# Reshaping a nanobody's interface with a LysR family regulator

The starting design is a 112-residue nanobody that lies across helices and strands of its target, a LysR family transcriptional regulator from Bacillales, of which the sequence here may be a single domain.

Target: MELRHLESFKVVCEQLHFTKAAELLNIAQPTLSQQIKALEDGIGTPLFDRMGKRIAITEAGHILYEQCIQIFRNLDYAHDAINDLRTMQRGKLVLGVLPCDLDELLTPVMIEFYQEFPNIFSGSIEK

Starting nanobody: EVQLVESGGGLVQAGGSLRLSCVASGISLEGALMAWYRQPPGNERDWVATIKDDYATYADSVKGRFTVSRDNAKNTLYLQMNSLEPEDTATYYCWDMRRDIWGQGTLVTVSS

Modelled complex:
């Protein structure tokens, strides 16, 4: 079960149209059909019913779709948490290596510093 | 504010009928991919029915007994439940699948 196949499955559920889902995913429709078939084969049951020109989500498909929403939400949470960690580390590095420079001499450098870290001396800046 | 509000639940005897409503505000149900789910007491949520436009599908356990419909003028989704069984006892929720918005649910109790 690959994450790309789960993403494709989610989009087909929401569009109920293979061609339209393929367009949104920016892949060829035969590629999308193969991804869905691979997912169905791996799970061991159909996730869609083809009813003439219409597509319906099977009972198994509904179970997986509900779980897909949670899976992608958890991945978004993990991405955001890691991003927050990286941003915190970058803030510490900027504070530790900020030099006094001629163009950014004490006054201009301190203004730039306060703009990045407004909680340190926010009241002093407004003078 | 976007809301889905279910109503029409209550106590009913086995073999009876009940119609649930799901009124949407802040969004239009026209063309929406909507579902009914139910959660029996102490159990996980189960899929009941899904509708898009005028095309509806049903879980095997409710086929022939339940009917989903939509009134776009009233912005309301309906679930007509006939031949109710004690196993149909649950809190029923409507769900906008694309927007991932759930209603608060309405309790249906089917007595034997």
């Amino acid at each position: 079960m690959e994450l790309r196949h789960l993403e494709s499955f989610k989009v087909v559920c929401e569009q109920l149209h293979f061609t339209k889902a393929a367009e949104l995913l920016n892949i060829a429709q035969p590629t999308l059909s193969q991804q869905i078939k691979a997912l169905e084969d791996g799970i061991g049951t159909p996730l869609f019913d083809r009813m003439g020109k219409r597509i319906a989500i099977t009972e198994a498909g509904h179970i997986l779709y509900e779980q897909c929403i949670q899976i992608f939400r958890n991945l978004d949470y993990a991405h955001d948490a890691i991003n927050d960690l990286r941003t915190m580390q970058r803030g510490k590095l900027v504070l530790g290596v900020l030099p006094c420079d001629l163009d950014e001499l004490l006054t201009p450098v301190m203004i730039e510093f306060y703009q990045e870290f407004p909680n340190i001396f926010s009241g002093s800046i407004e003078k | 504010e976007v809301q889905l509000v279910e109503s029409g639940g209550g106590l009913v005897q086995a073999g009876g009928s009940l119609r649930l409503s799901c009124v949407a505000s802040g969004i239009s149900l026209e063309g929406a991919l909507m579902a009914w789910y139910r959660q029996p007491p102490g159990n996980e949520r189960d899929w009941v029915a899904t509708i898009k436009d005028d095309y509806a599908t049903y879980a095997d356990s409710v086929k022939g007994r339940f009917t989903v419909s939509r009134d776009n003028a009233k912005n309301t989704l309906y679930l007509q439940m006939n031949s109710l069984e004690p196993e149909d006892t649950a809190t029923y929720y409507c769900w906008d699948m694309r927007r991932d918005i759930w209603g608060q649910g309405t309790l249906v109790t089917v007595s034997s």

Residues are numbered sequentially along each chain, not by an antibody scheme. All structures and outcomes here are computed predictions, and none has been checked by experiment.

The nanobody's CDR2 loop reaches the target's strands, where its Tyr55 rests on target Met51 and Arg54. On the helices, binder Trp47 and Thr50 hydrogen bond to target His62, while the framework's Arg45 pairs with target Glu66 and its Asp60 sits near the like charge of target Glu59. From CDR3, Trp95 covers target Tyr65 and Ile69, Met97 lies against target His62 and Tyr65, Arg98 holds target Glu14, and Asp100 forms a salt bridge with target Arg73.

Each variant carries one or two nanobody mutations and is compared with the parent sequence, meaning the best design up to that point.

## CDR2 and the target's strands

Mutating tyrosine 55 to lysine is predicted to impair binding severely. The tyrosine ring lies against target Met51 and Arg54, whereas the lysine variant has no reliable placement on the target. A positive charge beside that arginine, in place of a broad packing surface, is a plausible cause.

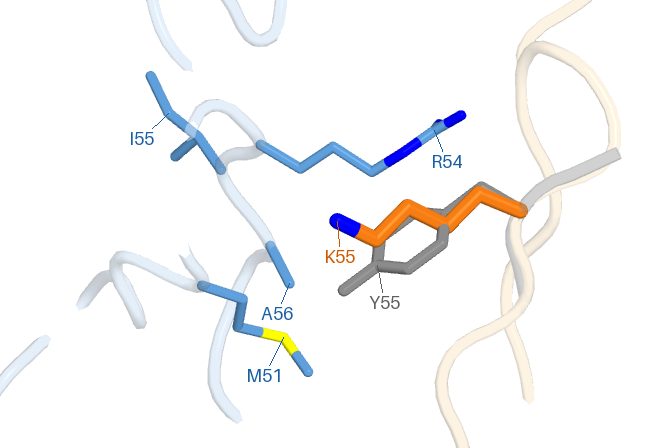
Tyrosine 55 to lysine, laid onto the parent's pose near target Met51 and Arg54, with the old side chain gray, the new one orange and target residues blue. The close-ups each come from a single predicted structure, whose polar contacts are dashed; only those that persist from model to model count as bonds in the text.

With tyrosine 55 to glutamine and aspartate 100 to glutamate together, predicted affinity decreases sharply. Glutamine offers a polar amide where the ring meets target Met51 and Arg54, and glutamate lengthens the acid that pairs with target Arg73. The complex cannot be modelled with confidence, and either mutation could be responsible.

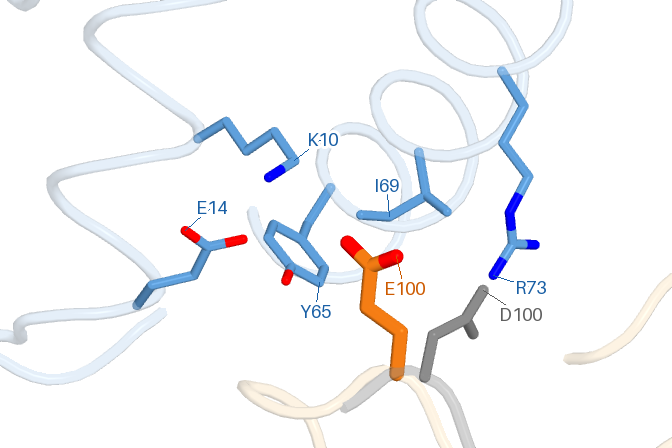
Aspartate 100 to glutamate, with target Tyr65, Ile69 and Arg73.

Changing tyrosine 55 to proline makes the modelled interaction much weaker, again without a trustworthy pose. Proline has little reach toward target Met51 and Arg54, and it may also distort the CDR2 backbone. The starting design remains the parent sequence.

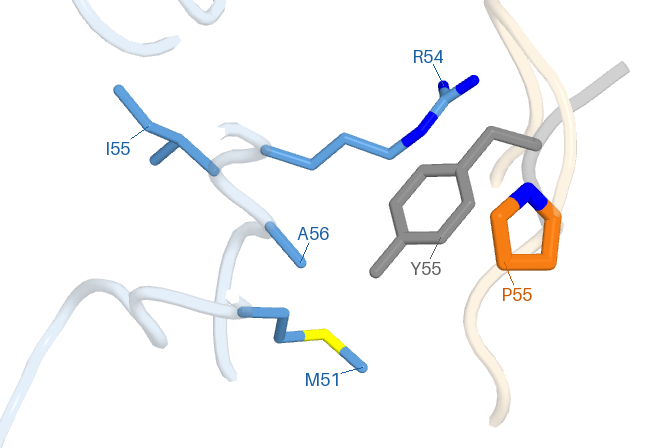
Tyrosine 55 to proline, overlaid on the parent's pose beside target Met51 and Arg54.

## CDR1, CDR3 and the target's helices

The next variant combines leucine 33 to valine in CDR1 with threonine 57 to serine in CDR2, and predicted affinity stays about the same. The leucine only grazes the target, while the valine settles against target Glu14 and Leu16. The serine, like the threonine, is barely in reach of target Ala56 and Ile57. Binder Tyr37 picks up target Glu66 and binder Lys52 meets target Leu16, but binder Arg98 loses its hydrogen bond to the backbone of target Glu14. Gains and losses may cancel, and neither mutation is kept.

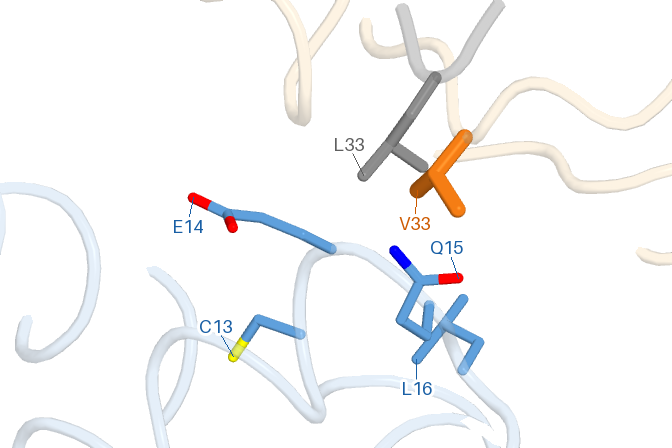
Leucine 33 to valine, with target Cys13, Glu14 and Leu16.

Methionine 97 to histidine, in CDR3, is expected to reduce affinity greatly. The methionine nestles against target His62 and Tyr65, and its backbone hydrogen bonds to that tyrosine. With histidine, no dependable binding pose emerges, perhaps because a rigid, polar ring cannot follow a surface that suits a flexible, nonpolar chain.

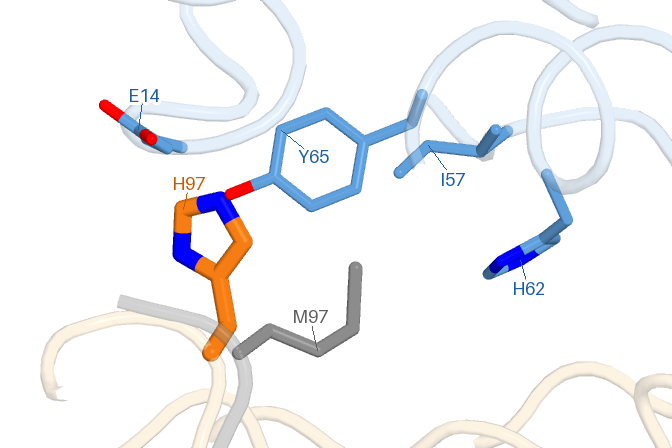
Methionine 97 to histidine, superimposed on the parent's pose near target His62 and Tyr65.

Methionine 97 to glutamine is also predicted to be very harmful, leaving the nanobody's position uncertain. Glutamine is close to methionine in length and flexibility, so shape alone seems insufficient. The patch at target His62 and Tyr65 probably favors a nonpolar partner. Met97 stays.

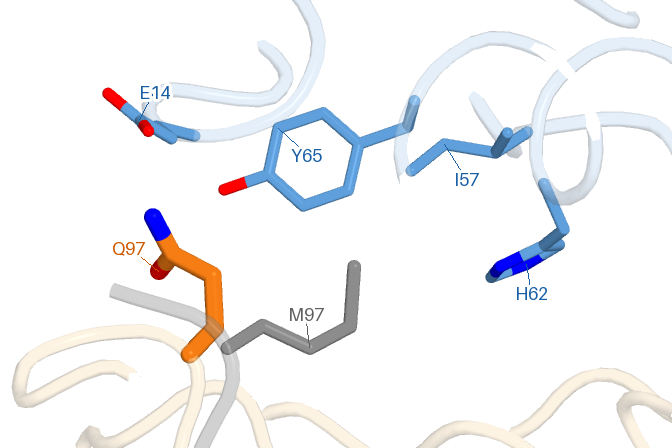
Methionine 97 to glutamine, laid onto the parent's pose by target His62 and Tyr65.

## The strand and helix patches

Tyrosine 55 to leucine is predicted to improve binding. Leucine packs against target Met51 and Arg54 just as tyrosine does, so this site does not require an aromatic ring. Elsewhere, binder Lys52 comes to rest on target Leu16, and binder Arg45 gives up its salt bridge with target Glu66. A compact hydrophobic side chain may let CDR2 sit more comfortably, though the contacts do not settle the reason. This variant becomes the parent sequence.

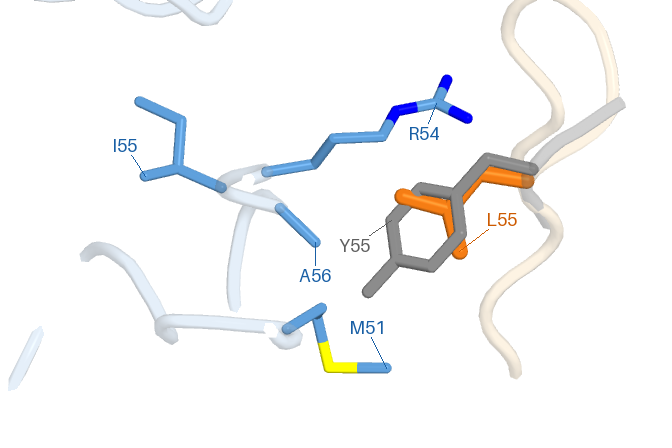
Tyrosine 55 to leucine, with target Met51 and Arg54.

When leucine 33 to arginine is paired with aspartate 100 to lysine, the modelled interaction gets far weaker and no convincing pose is found. The first mutation puts a long, charged side chain where leucine skims target Cys13, Glu14 and Leu16. The second turns the partner of target Arg73 into a like charge. Repulsion is a reasonable suspicion, but the two effects cannot be separated, and both mutations are dropped.

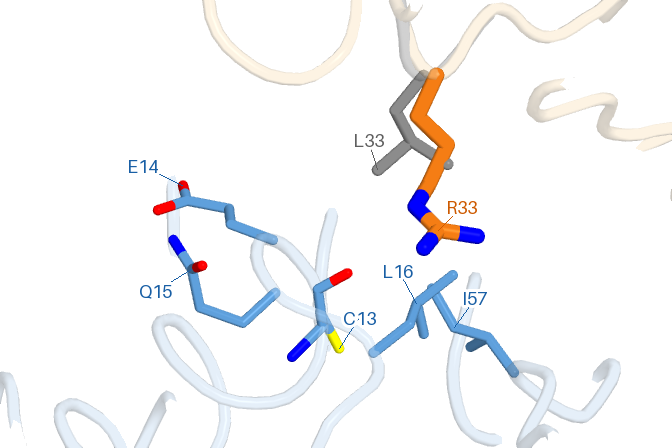
Leucine 33 to arginine, overlaid on the parent's pose near target Cys13, Glu14 and Leu16.

Methionine 97 to histidine, now in the Leu55 parent sequence, again brings a steep decrease in predicted affinity. The methionine's fit against target His62 and Tyr65 gives way to an uncertain complex, so the gain in CDR2 does not rescue this mutation.

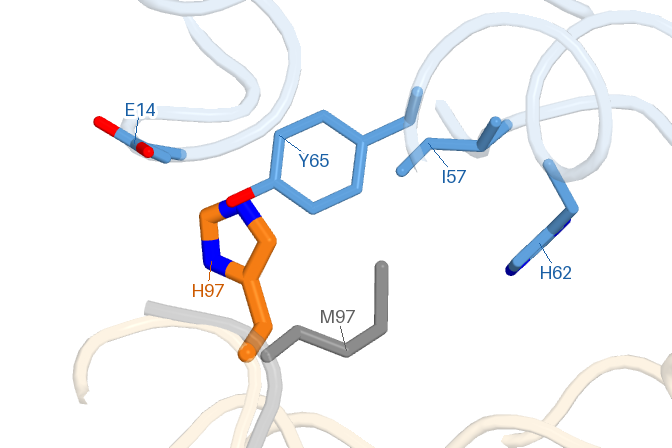
Methionine 97 to histidine, superimposed on the parent's pose with target Ile57, His62 and Tyr65.

## CDR2 around target Arg54

Leucine 55 to methionine is predicted to be harmless, though no help. Methionine still lies along target Arg54 but no longer packs against target Met51. That suggests the Met51 contact is dispensable when a nonpolar side chain still covers the arginine. Leucine is retained.

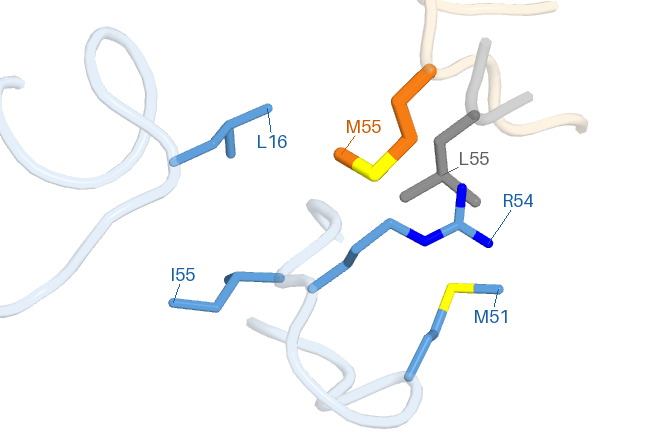
Leucine 55 to methionine, with target Leu16, Met51 and Arg54.

Replacing lysine 52 with asparagine is expected to enhance affinity. Both residues touch target Leu16 and use their backbone to hydrogen bond with target Arg54, and the backbone of binder Asp60 now bonds to target Glu59. The unchanged local contacts do not explain the gain, although removing a positive charge near the target's arginine may contribute. Asn52 joins Leu55 in the parent sequence.

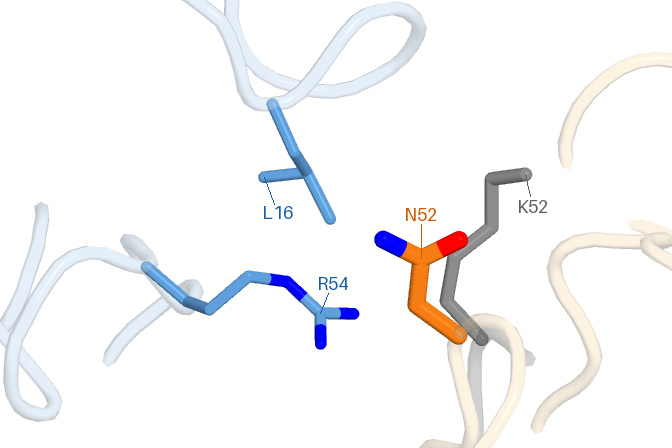
Lysine 52 to asparagine, with target Leu16 and Arg54.

For leucine 55 to glutamate, predicted affinity decreases steeply. The glutamate packs on target Arg54 and forms a salt bridge with it, which looks attractive in isolation. However, binder Asp54 loses its own bridge to that arginine, and the packing on target Met51 disappears, while binder Tyr37 gains contact with target Glu66. The new acid seems to compete with an existing partner while sacrificing hydrophobic surface. The variant is set aside.

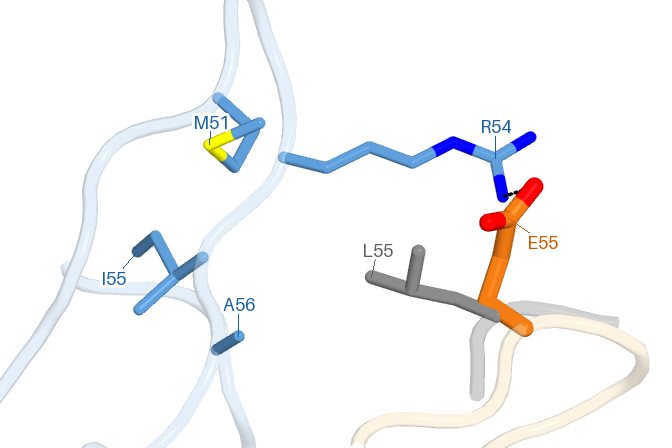
Leucine 55 to glutamate, with target Met51 and Arg54.

Threonine 57 to proline is predicted to impair binding heavily. Threonine only brushes target Met51, Ala56 and Ile57, whereas proline packs against target Ala56, so the contacts offer no clear explanation. Proline restricts the backbone and removes its amide hydrogen, which may disturb the shape of CDR2. Threonine stays.

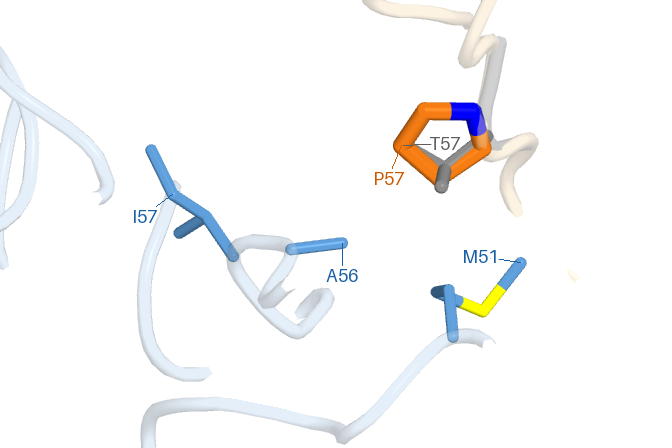
Threonine 57 to proline, with target Met51, Ala56 and Ile57.

## Charged positions around the interface

Aspartate 54 to glutamate, together with arginine 98 to tyrosine, makes the modelled interaction much weaker. The longer acid scarcely reaches target Arg54, and the salt bridge is gone. The tyrosine still leans on target Glu14 but lacks the arginine's hydrogen bond to its backbone. Either loss could matter, and neither mutation is carried forward. Keeping a charge evidently does not guarantee keeping its salt bridge.

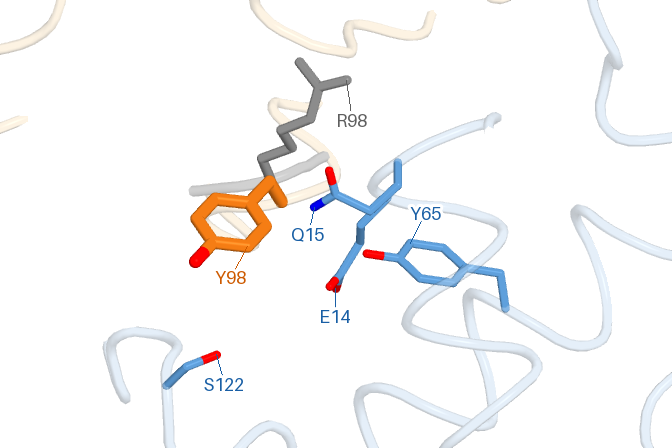
Arginine 98 to tyrosine, with target Glu14, Gln15 and Tyr65.

A variant with alanine 59 to arginine and tryptophan 95 to lysine shows an increase in predicted affinity. The alanine hardly touches target Glu59, while the arginine packs against it and forms a salt bridge. The lysine trades the tryptophan's packing on target Tyr65 and Ile69 for a salt bridge with target Glu66.

Around them, binder Tyr37 hydrogen bonds to and packs on target Glu66. Binder Asp60 loses its backbone bond to target Glu59 but also escapes that like charge, while binder Asp100 now lies near the like charge of target Glu66. Matching the acidic helix with positive side chains plausibly explains the gain, although neither mutation can be credited alone. Both enter the parent sequence.

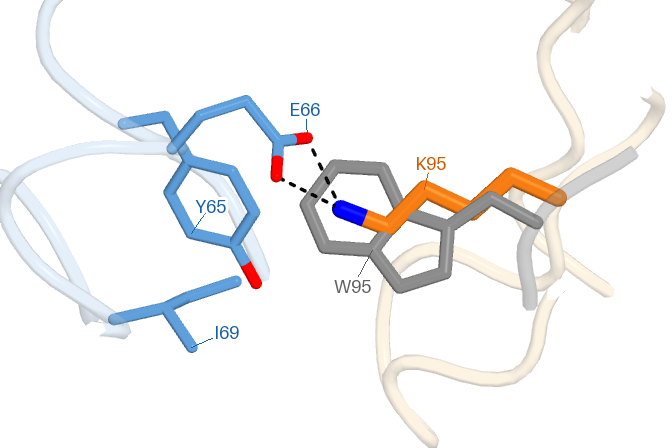
Tryptophan 95 to lysine, with target Tyr65, Glu66 and Ile69.

Arginine 59 to tyrosine is expected to reduce affinity. Tyrosine preserves the packing on target Glu59 but cannot form the salt bridge, which suggests that charge matters here beyond simple bulk. Arginine is kept.

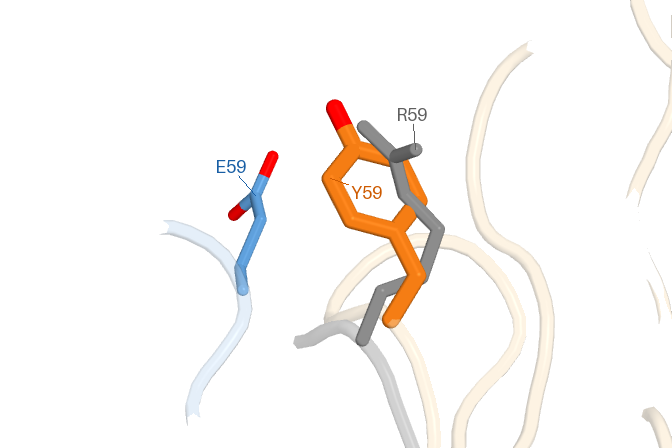
Arginine 59 to tyrosine, with target Glu59.

Leucine 55 to valine, combined with aspartate 100 to serine, is predicted to be very harmful. The shorter valine keeps target Met51 but no longer packs on target Arg54. Serine removes the like charge near target Glu66, but it also loses the salt bridge with target Arg73 and most of the contact with target Ile69. Binder Met97 slips off target His62 as well. The cost cannot be assigned to one mutation, and both are discarded.

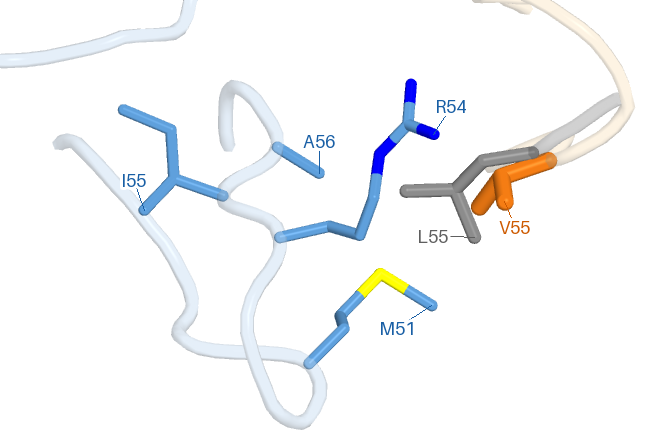
Leucine 55 to valine, with target Met51 and Arg54.

With aspartate 53 to glutamate, predicted affinity is essentially unchanged. Either acid only grazes target Arg54, so the extra length appears to add nothing, and the parent sequence stands.

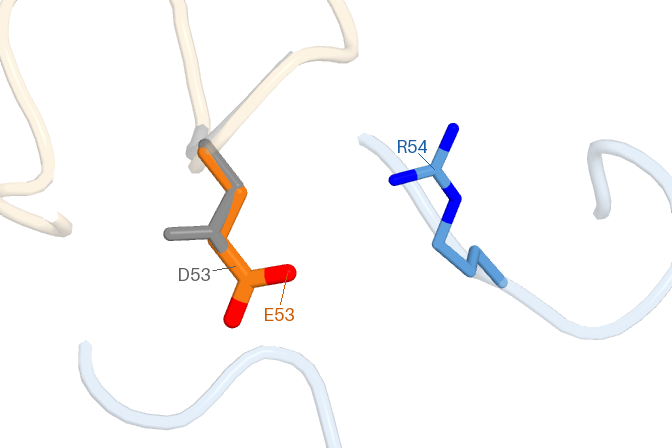
Aspartate 53 to glutamate, with target Arg54.

## The whole interface

The best design carries tyrosine 55 to leucine, lysine 52 to asparagine, alanine 59 to arginine and tryptophan 95 to lysine. Its interface is modelled with confidence, and its predicted binding is far stronger than that of the starting design.

Final nanobody: EVQLVESGGGLVQAGGSLRLSCVASGISLEGALMAWYRQPPGNERDWVATINDDLATYRDSVKGRFTVSRDNAKNTLYLQMNSLEPEDTATYYCKDMRRDIWGQGTLVTVSS

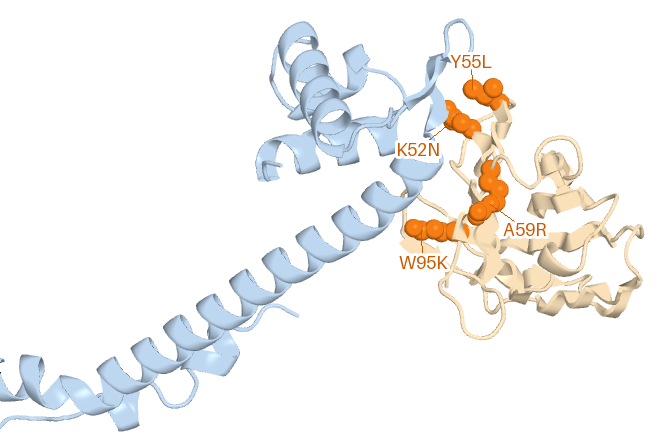
The whole final complex, with the target pale blue, the nanobody pale orange and side chains that differ from the start as orange spheres.

At the target's strands, the predictions favor a nonpolar side chain at binder position 55 that reaches target Arg54, with leucine and methionine about equal. Binder Asp54 supplies the salt bridge to that arginine, and asparagine is preferred to lysine at binder position 52, next to target Leu16. They disfavor either charge at binder position 55 and proline at binder position 55 or 57.

On the helices, the predictions favor binder Met97 against target His62 and Tyr65, and argue against histidine or glutamine there. Binder Trp47 and Thr50 also hold target His62, though neither is varied. The favored design meets target Glu59 with binder Arg59 and target Glu66 with binder Lys95, a combination introduced together. It also keeps binder Arg98 on target Glu14 and binder Asp100 on target Arg73. Every variant altering either of those fares much worse in the predictions, but always alongside another mutation, so keeping them is a precaution. Overall, the predictions favor nonpolar packing surrounded by complementary charges, placed so that a new salt bridge does not displace an existing one.